The target was a lipocalin-like domain-containing protein from Tenacibaculum.

Target sequence: MKKFILISFALISFISCSSNSSSDGGDTTDPGQTLDPIIGVWNLSKENGFDVNSCSAQSRYIFTNDGKFTFTQHSTINNECTLDSQNSYNGEWTNNDDGTYYIKRHGFTSGTDAPISFTNENQDMIIGKFTWAKQ

Starting nanobody, numbered sequentially along the chain: QVQLQESGGGLVQAGGSLRLSCAASGRTSSIKAMAWFRQTPGKEREFVAAIYLSDGKTLYADSVKGRLTISRGNAKNTVSLQMNVLKPDDTAVYYCAASDDDVQFGLLYWGQGTQVTVSS

Predicted complex (target, then binder):
Amino acid sequence: MKKFILISFALISFISCSSNSSSDGGDTTDPGQTLDPIIGVWNLSKENGFDVNSCSAQSRYIFTNDGKFTFTQHSTINNECTLDSQNSYNGEWTNNDDGTYYIKRHGFTSGTDAPISFTNENQDMIIGKFTWAKQ
Amino acid sequence: QVQLQESGGGLVQAGGSLRLSCAASGRTSSIKAMAWFRQTPGKEREFVAAIYLSDGKTLYADSVKGRLTISRGNAKNTVSLQMNVLKPDDTAVYYCAASDDDVQFGLLYWGQGTQVTVSS
């Protein structure tokens, strides 16, 4: 119904921002030709190392470069896979640069620092027992 | 599966008090946090209070700080919301929620809700 930010991931696909290995190592800061690995569309893939069912796999995070995120959940209700709008929300994120991300869900007075890591060349995002696959 | 059951809702006069309770059952061993949310017609479900079960840390929405208190109940996997100095604006359906990780991030389990009505 609302809260889906569908901004042009296609444009990002045309820009190969990761092509530069010319990190100017300790002397200068490269100001951000490279996007944060969290940016993208992620579908739920595994729980405790096991594949989730096809309905749960439609649950989705979207992280955007403007520091915002959206989460949507799908649940099986009466044997039908249904978007669960009551378990969908948005918020803000910042990379703490220490293996954690500051996450603040809309409506909360303060955020939390969440451990989030990436594997498989940043195609898998690990949050606790869950693995999210990049679209 | 985790099932959450709220109780203690009802009708109360402004300035009064009410105590809500929520019990979790089913596969509860992984629950790390429990919370209360509330919803009025036409609005999004609003965070009220949370408690983290391992260390007892609490978090409150600004609109309820000082009036509402979340605590762990006497029974395992039970939380309570003590609601004091109630205002008509506190009228809402109150929902219990539980999380395996954090209430700000990830999947939540939800209860059916309990109605609180504050009359003037």

All structures and outcomes described here were predicted by computation, and none was measured.

## Mutant 1: Val103 to threonine

Threonine in place of Val103, in the nanobody's CDR3, was expected to reduce affinity sharply. Valine had rested against Phe108 in a target loop, whereas the mutant had no reliable binding pose. The two side chains are similar in shape, so the likely cost was a hydroxyl where a methyl had suited the aromatic neighbour. The starting sequence remained the working design.

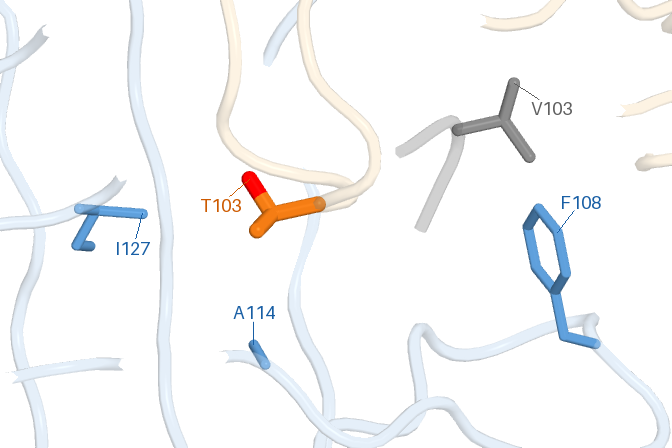
Threonine in place of Val103, overlaid on the earlier pose near target Phe108, with the old side chain gray, the new one orange and target residues blue. Here and below, any dashes link polar atoms that lie close in one sampled model; the text counts only contacts that most of the models share.

## Mutant 2: Phe105 to isoleucine

With isoleucine in place of Phe105 in CDR3, the modelled interface deteriorated. The ring had lain against Ile103, Ala114 and Ile127, a nonpolar patch on the target's strands. The mutant could not be placed with confidence, suggesting that a smaller, branched hydrophobe covered this patch less well.

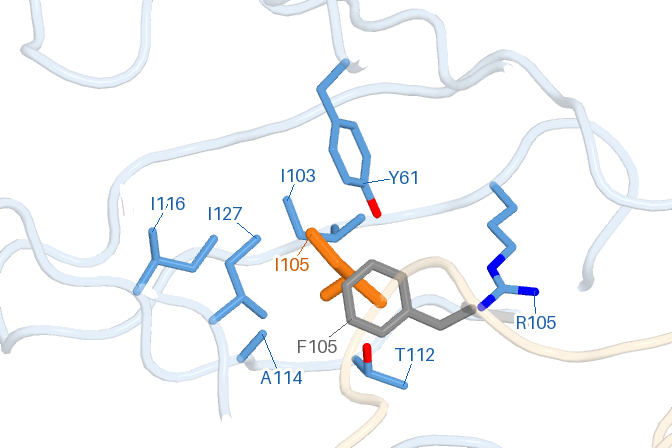
Isoleucine in place of Phe105, with target Ile103, Ala114 and Ile127.

## Mutant 3: Phe105 to glutamate

Glutamate in place of Phe105 was expected to give a much weaker binder, and its pose was uncertain. A carboxylate on the same nonpolar patch would have to shed water without gaining a partner, which may explain why it fared worse than isoleucine.

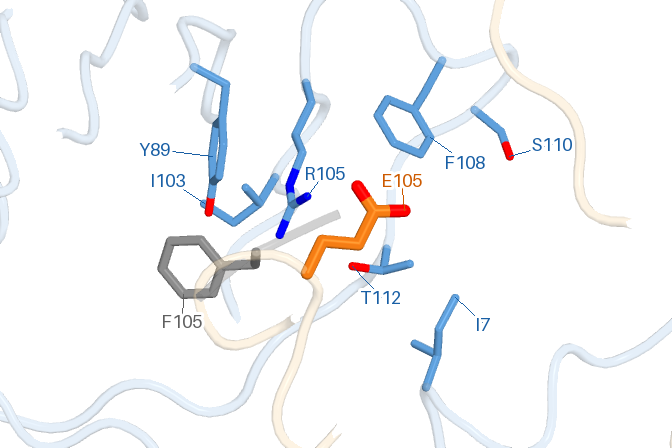
Glutamate in place of Phe105, with target Ile103, Arg105 and Thr112.

## Mutant 4: Phe105 to lysine

Lysine in place of Phe105 was also expected to reduce affinity greatly. No dependable arrangement replaced the ring's contacts. Since both charges fared badly and isoleucine also fell short, the patch appeared to favor a broad, uncharged surface. Phenylalanine was retained.

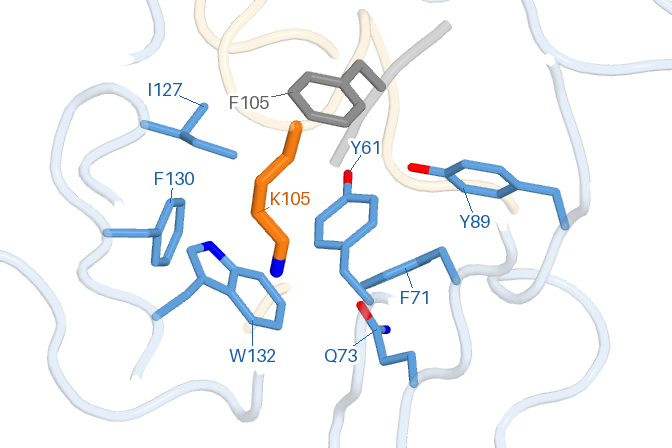
Lysine in place of Phe105, with target Tyr61, Ile127 and Phe130.

## Mutant 5: Gln104 to histidine

The substitution of histidine in place of Gln104 in CDR3 made the modelled interface deteriorate severely. Glutamine had hydrogen-bonded to the backbone of target Arg105 and Ser110 while lying against Phe108, Gly111 and Thr112. The mutant lacked a convincing pose, perhaps because a rigid imidazole could not reproduce the amide's bonding geometry.

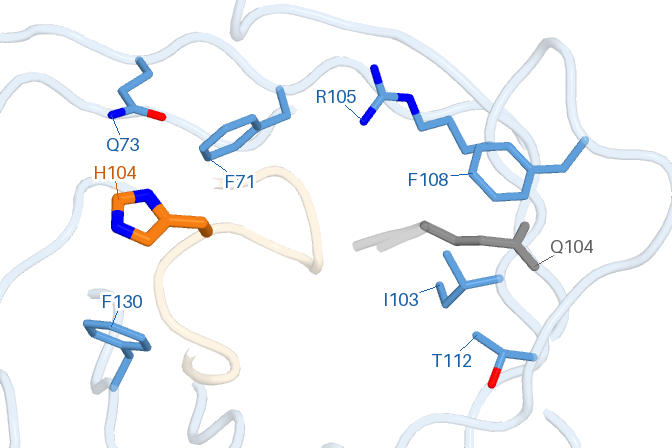
Histidine in place of Gln104, overlaid on the earlier pose near target Arg105, Phe108 and Thr112.

## Mutant 6: Asp102 to arginine

Arginine in place of Asp102 in CDR3 was expected to make a far weaker binder. Aspartate had touched and hydrogen-bonded to Thr112 on a target strand, but the mutant's placement was unresolved. A long, positive side chain was probably a poor replacement for a short hydrogen-bond acceptor.

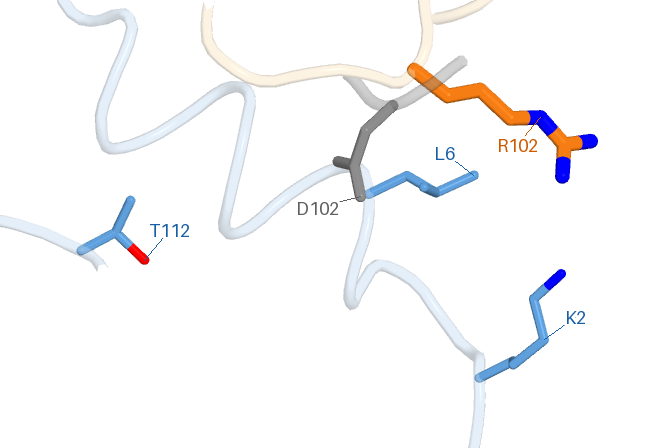
Arginine in place of Asp102, with target Lys2, Leu6 and Thr112.

## Mutant 7: Leu59 to phenylalanine

Phenylalanine in place of Leu59, in CDR2, left predicted affinity essentially unchanged. Leucine had leaned on target Phe108, while the new ring only grazed Ser110 and Gly111. Extra nonpolar bulk apparently offered nothing here, and the working design kept leucine.

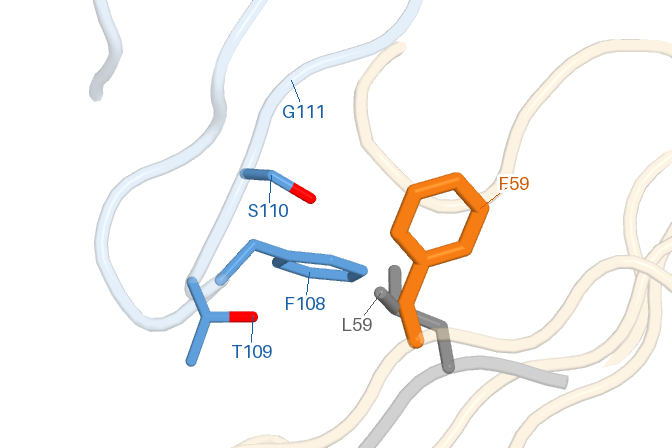
Phenylalanine in place of Leu59, beside target residues Phe108 to Gly111.

## Mutant 8: Gly106 to tryptophan

Tryptophan in place of Gly106 in CDR3 was expected to reduce affinity. The glycine backbone had formed hydrogen bonds with Tyr61 and Tyr89 on the target's strands. The mutant gave no trustworthy pose, possibly because the indole kept the backbone from approaching these tyrosines.

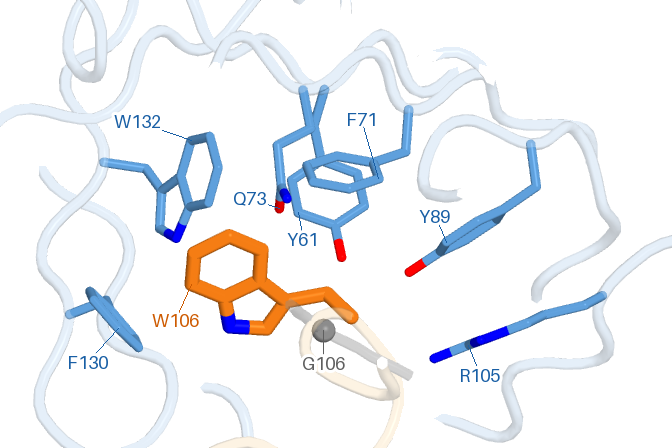
Tryptophan in place of Gly106, with target Tyr61, Phe71 and Tyr89.

## Mutant 9: Gln104 to glutamate

With glutamate in place of Gln104, the modelled interface deteriorated drastically, and the binding geometry became uncertain. Glutamate keeps glutamine's shape but adds a charge and cannot donate hydrogen bonds to backbone carbonyls. Together with histidine, it suggested that the target backbone at Arg105 and Ser110 called for a flexible, neutral amide.

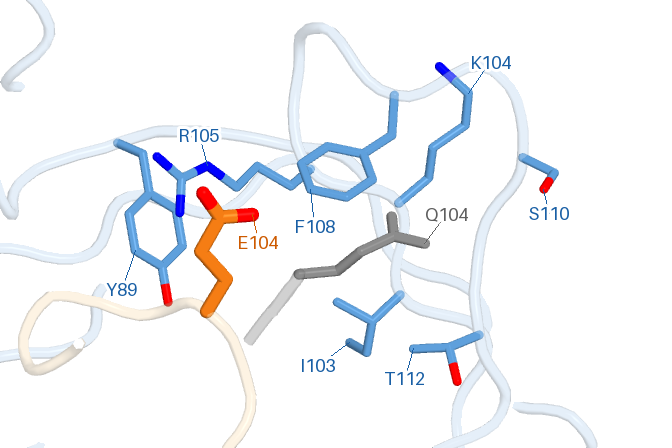
Glutamate in place of Gln104, overlaid on the earlier pose near target Arg105, Phe108 and Ser110.

## Mutant 10: Leu108 to glycine

A much weaker binder was expected with glycine in place of Leu108 in CDR3. Leucine had only brushed target Asn87 and Arg105, yet the mutant had no well-defined pose. Such light contacts did not explain the loss; glycine may have loosened the CDR3 loop itself.

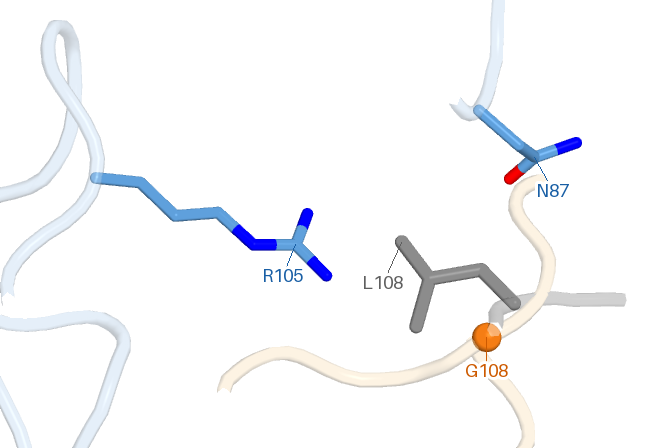
Glycine in place of Leu108, with target Asn87 and Arg105.

## Mutant 11: Gly106 to tyrosine

Tyrosine in place of Gly106 was expected to weaken binding. As with tryptophan, no credible pose emerged. Both results were consistent with too little room for a ring where the nanobody backbone met target Tyr61 and Tyr89, or with a loop shape that depended on glycine.

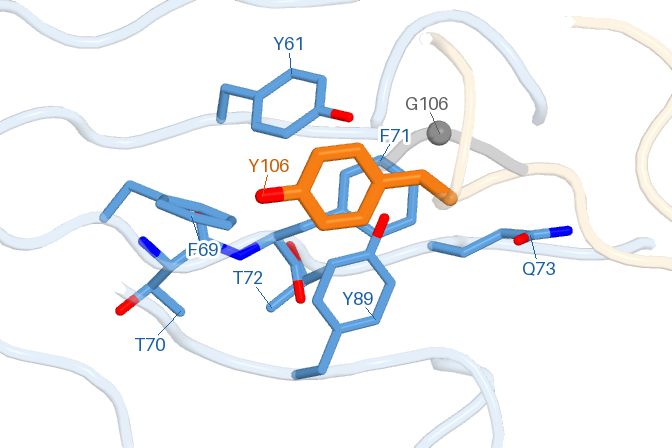
Tyrosine in place of Gly106, overlaid on the earlier pose near target Tyr61, Phe71 and Tyr89.

## Mutant 12: Asp102 to leucine

The modelled interface deteriorated with leucine in place of Asp102, though less than with arginine. The pose was again unreliable. Neither replacement could accept aspartate's hydrogen bond from target Thr112, and leucine may have cost less because it added no opposite charge. The working design was still the starting sequence.

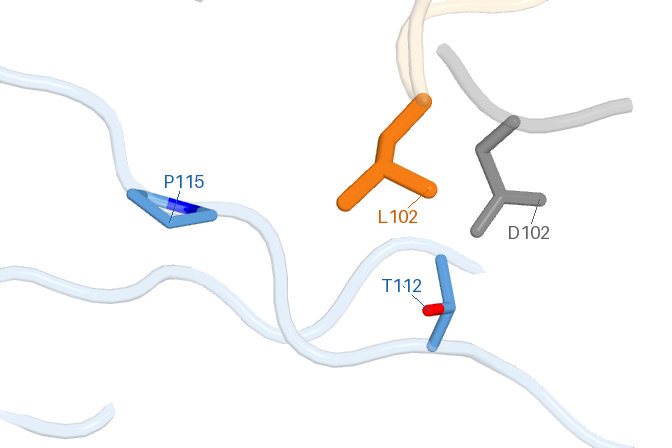
Leucine in place of Asp102, overlaid on the earlier pose near target Thr112 and Pro115.

## Mutant 13: Leu59 to glutamine

Glutamine in place of Leu59 was expected to enhance affinity greatly. It preserved leucine's contact with target Phe108 and added hydrogen bonds to Thr109 and to the backbone of Thr109 and Ser110. Framework Asp62 lost its contact with Thr109. The amide seemed to satisfy polar groups on this loop that neither leucine nor phenylalanine could use. This mutant became the working design.

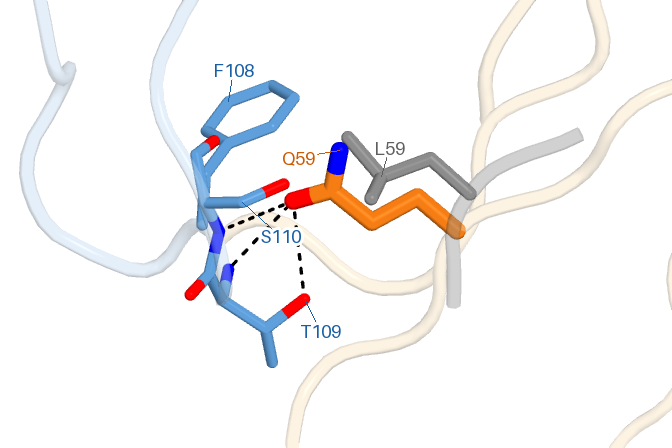
Glutamine in place of Leu59, with target Phe108, Thr109 and Ser110.

## Mutant 14: Asp100 to phenylalanine

With phenylalanine in place of Asp100 in CDR3, the modelled interface improved over the Gln59 design. A salt bridge to target Lys129 gave way to packing against target Phe130. Elsewhere, nanobody Arg27 gained a salt bridge to Glu47, Ser30 a hydrogen bond to Lys129, and Arg45 a backbone hydrogen bond to Gln86. Nanobody Gln59 lost its bonds to Thr109, and Phe37 its contact with Phe108.

Burying two aromatic surfaces may have been worth more than the salt bridge, although the wider rearrangement could also have contributed. The working design now carried Gln59 and Phe100.

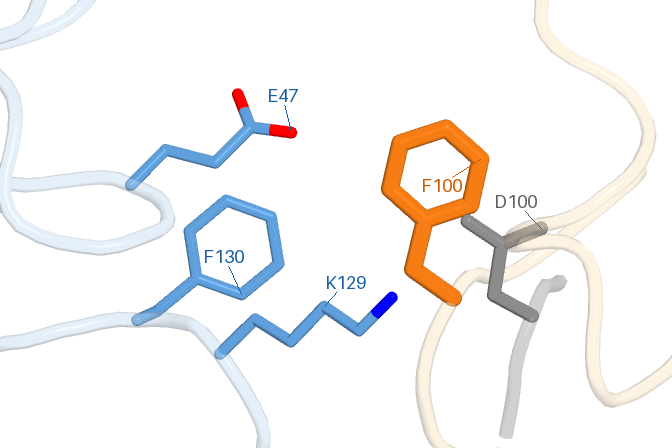
Phenylalanine in place of Asp100, with target Glu47, Lys129 and Phe130.

## Mutant 15: Ser30 to arginine

Arginine in place of Ser30, in CDR1, was expected to give a far weaker binder than the working design. Serine's hydrogen bond to target Lys129 became a simple packing contact, bringing two positive side chains together in a probably unfavorable pairing. Nanobody Gln39 gained a hydrogen bond to Gln86, but three others disappeared: from nanobody Arg45, Asp62 and Gly106 to target Gln86, Thr109 and Asn87, respectively. Serine was retained.

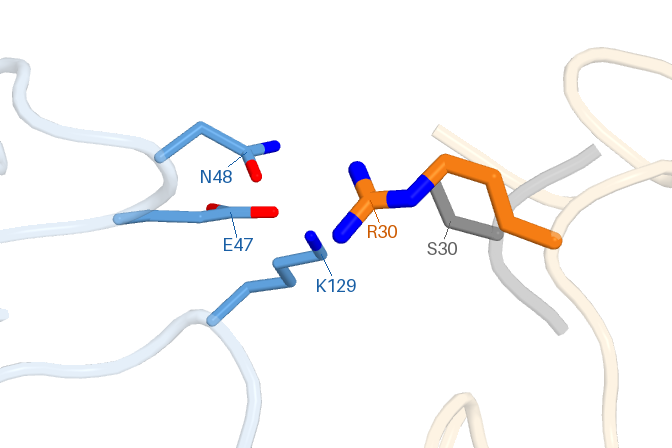
Arginine in place of Ser30, with target Glu47, Asn48 and Lys129.

## Mutant 16: Val103 to threonine

Threonine in place of Val103, now alongside Gln59 and Phe100, was again expected to reduce affinity steeply. Valine had packed against target Phe108 and made a backbone hydrogen bond to target Arg105, while the mutant could not be positioned reliably. The improvements elsewhere apparently did not offset the cost of polarity here.

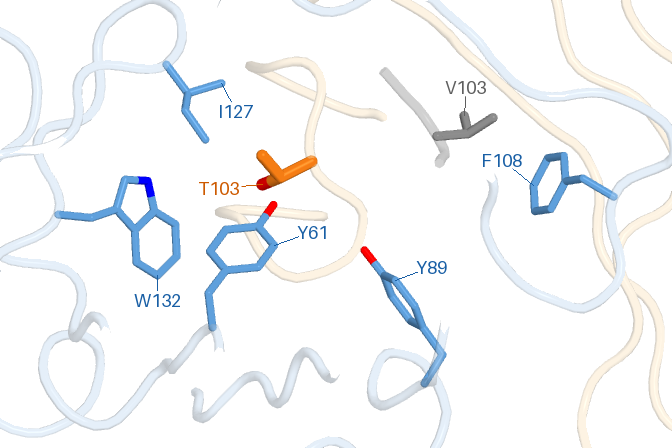
Threonine in place of Val103, overlaid on the earlier pose near target Phe108 and Ile127.

## Mutant 17: Leu107 to isoleucine

Isoleucine in place of Leu107 in CDR3 was expected to produce a weaker binder. Both residues packed against target Gln73 and Phe130, so the direct contacts did not explain the difference. Nanobody Phe37 regained contact with Phe108, but the same hydrogen bonds from Arg45, Asp62 and Gly106 were lost as in mutant 15. Branching nearer the backbone may have shifted the loop, and leucine was kept.

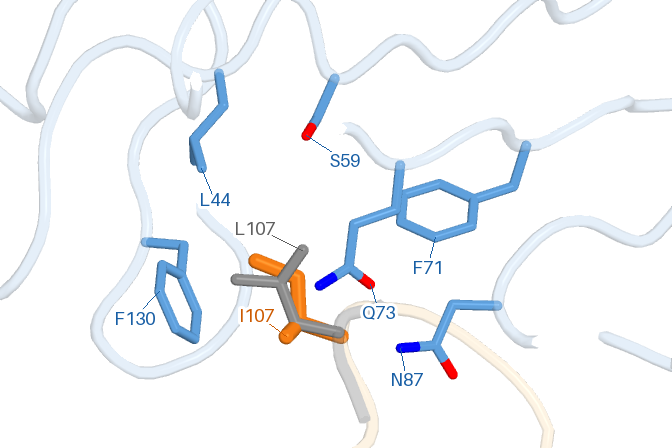
Isoleucine in place of Leu107, with target Gln73, Asn87 and Phe130.

## What the predictions favored

The best design was mutant 14, with glutamine in place of Leu59 and phenylalanine in place of Asp100. It had a confidently modelled interface and was expected to bind much more strongly than the starting nanobody.

Final sequence: QVQLQESGGGLVQAGGSLRLSCAASGRTSSIKAMAWFRQTPGKEREFVAAIYLSDGKTQYADSVKGRLTISRGNAKNTVSLQMNVLKPDDTAVYYCAASFDDVQFGLLYWGQGTQVTVSS

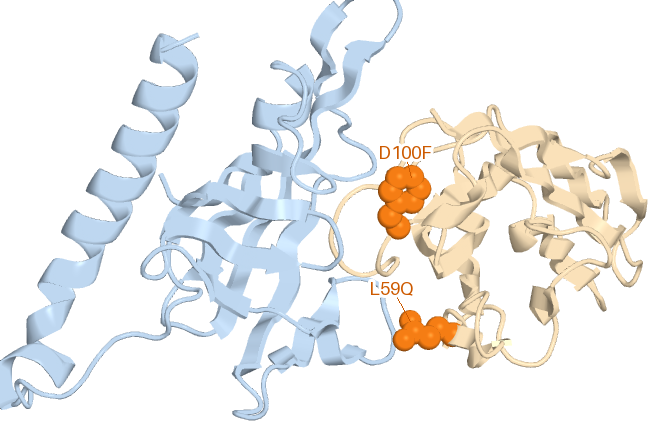
The final complex, with the target pale blue, the nanobody pale orange and the side chains that differ from the start as orange spheres.

CDR3 carried most of the interface. Against the target's nonpolar surfaces, the predictions favored Phe100 and Leu107 at Phe130, Val103 at Phe108, and Phe105 over Ile103, Ala114 and Ile127. For polar partners, they favored a short acceptor at position 102 for Thr112, a neutral amide at 104 for the backbone of Arg105 and Ser110, and glycine at 106 beside Tyr61 and Tyr89.

Outside CDR3, small, polar Ser30 suited target Lys129. Glutamine was preferred at position 59, although it was not among the main contacts in the final model, where nanobody Tyr60 and Asp62 bonded to Thr109.

The predictions argued against polarity at nanobody position 103, charge or a smaller hydrophobe at 105, rings at 106, and arginine at 30 or 102. They also disfavored leucine at 102, glycine at 108, histidine or glutamate at 104, and even the conservative isoleucine at 107.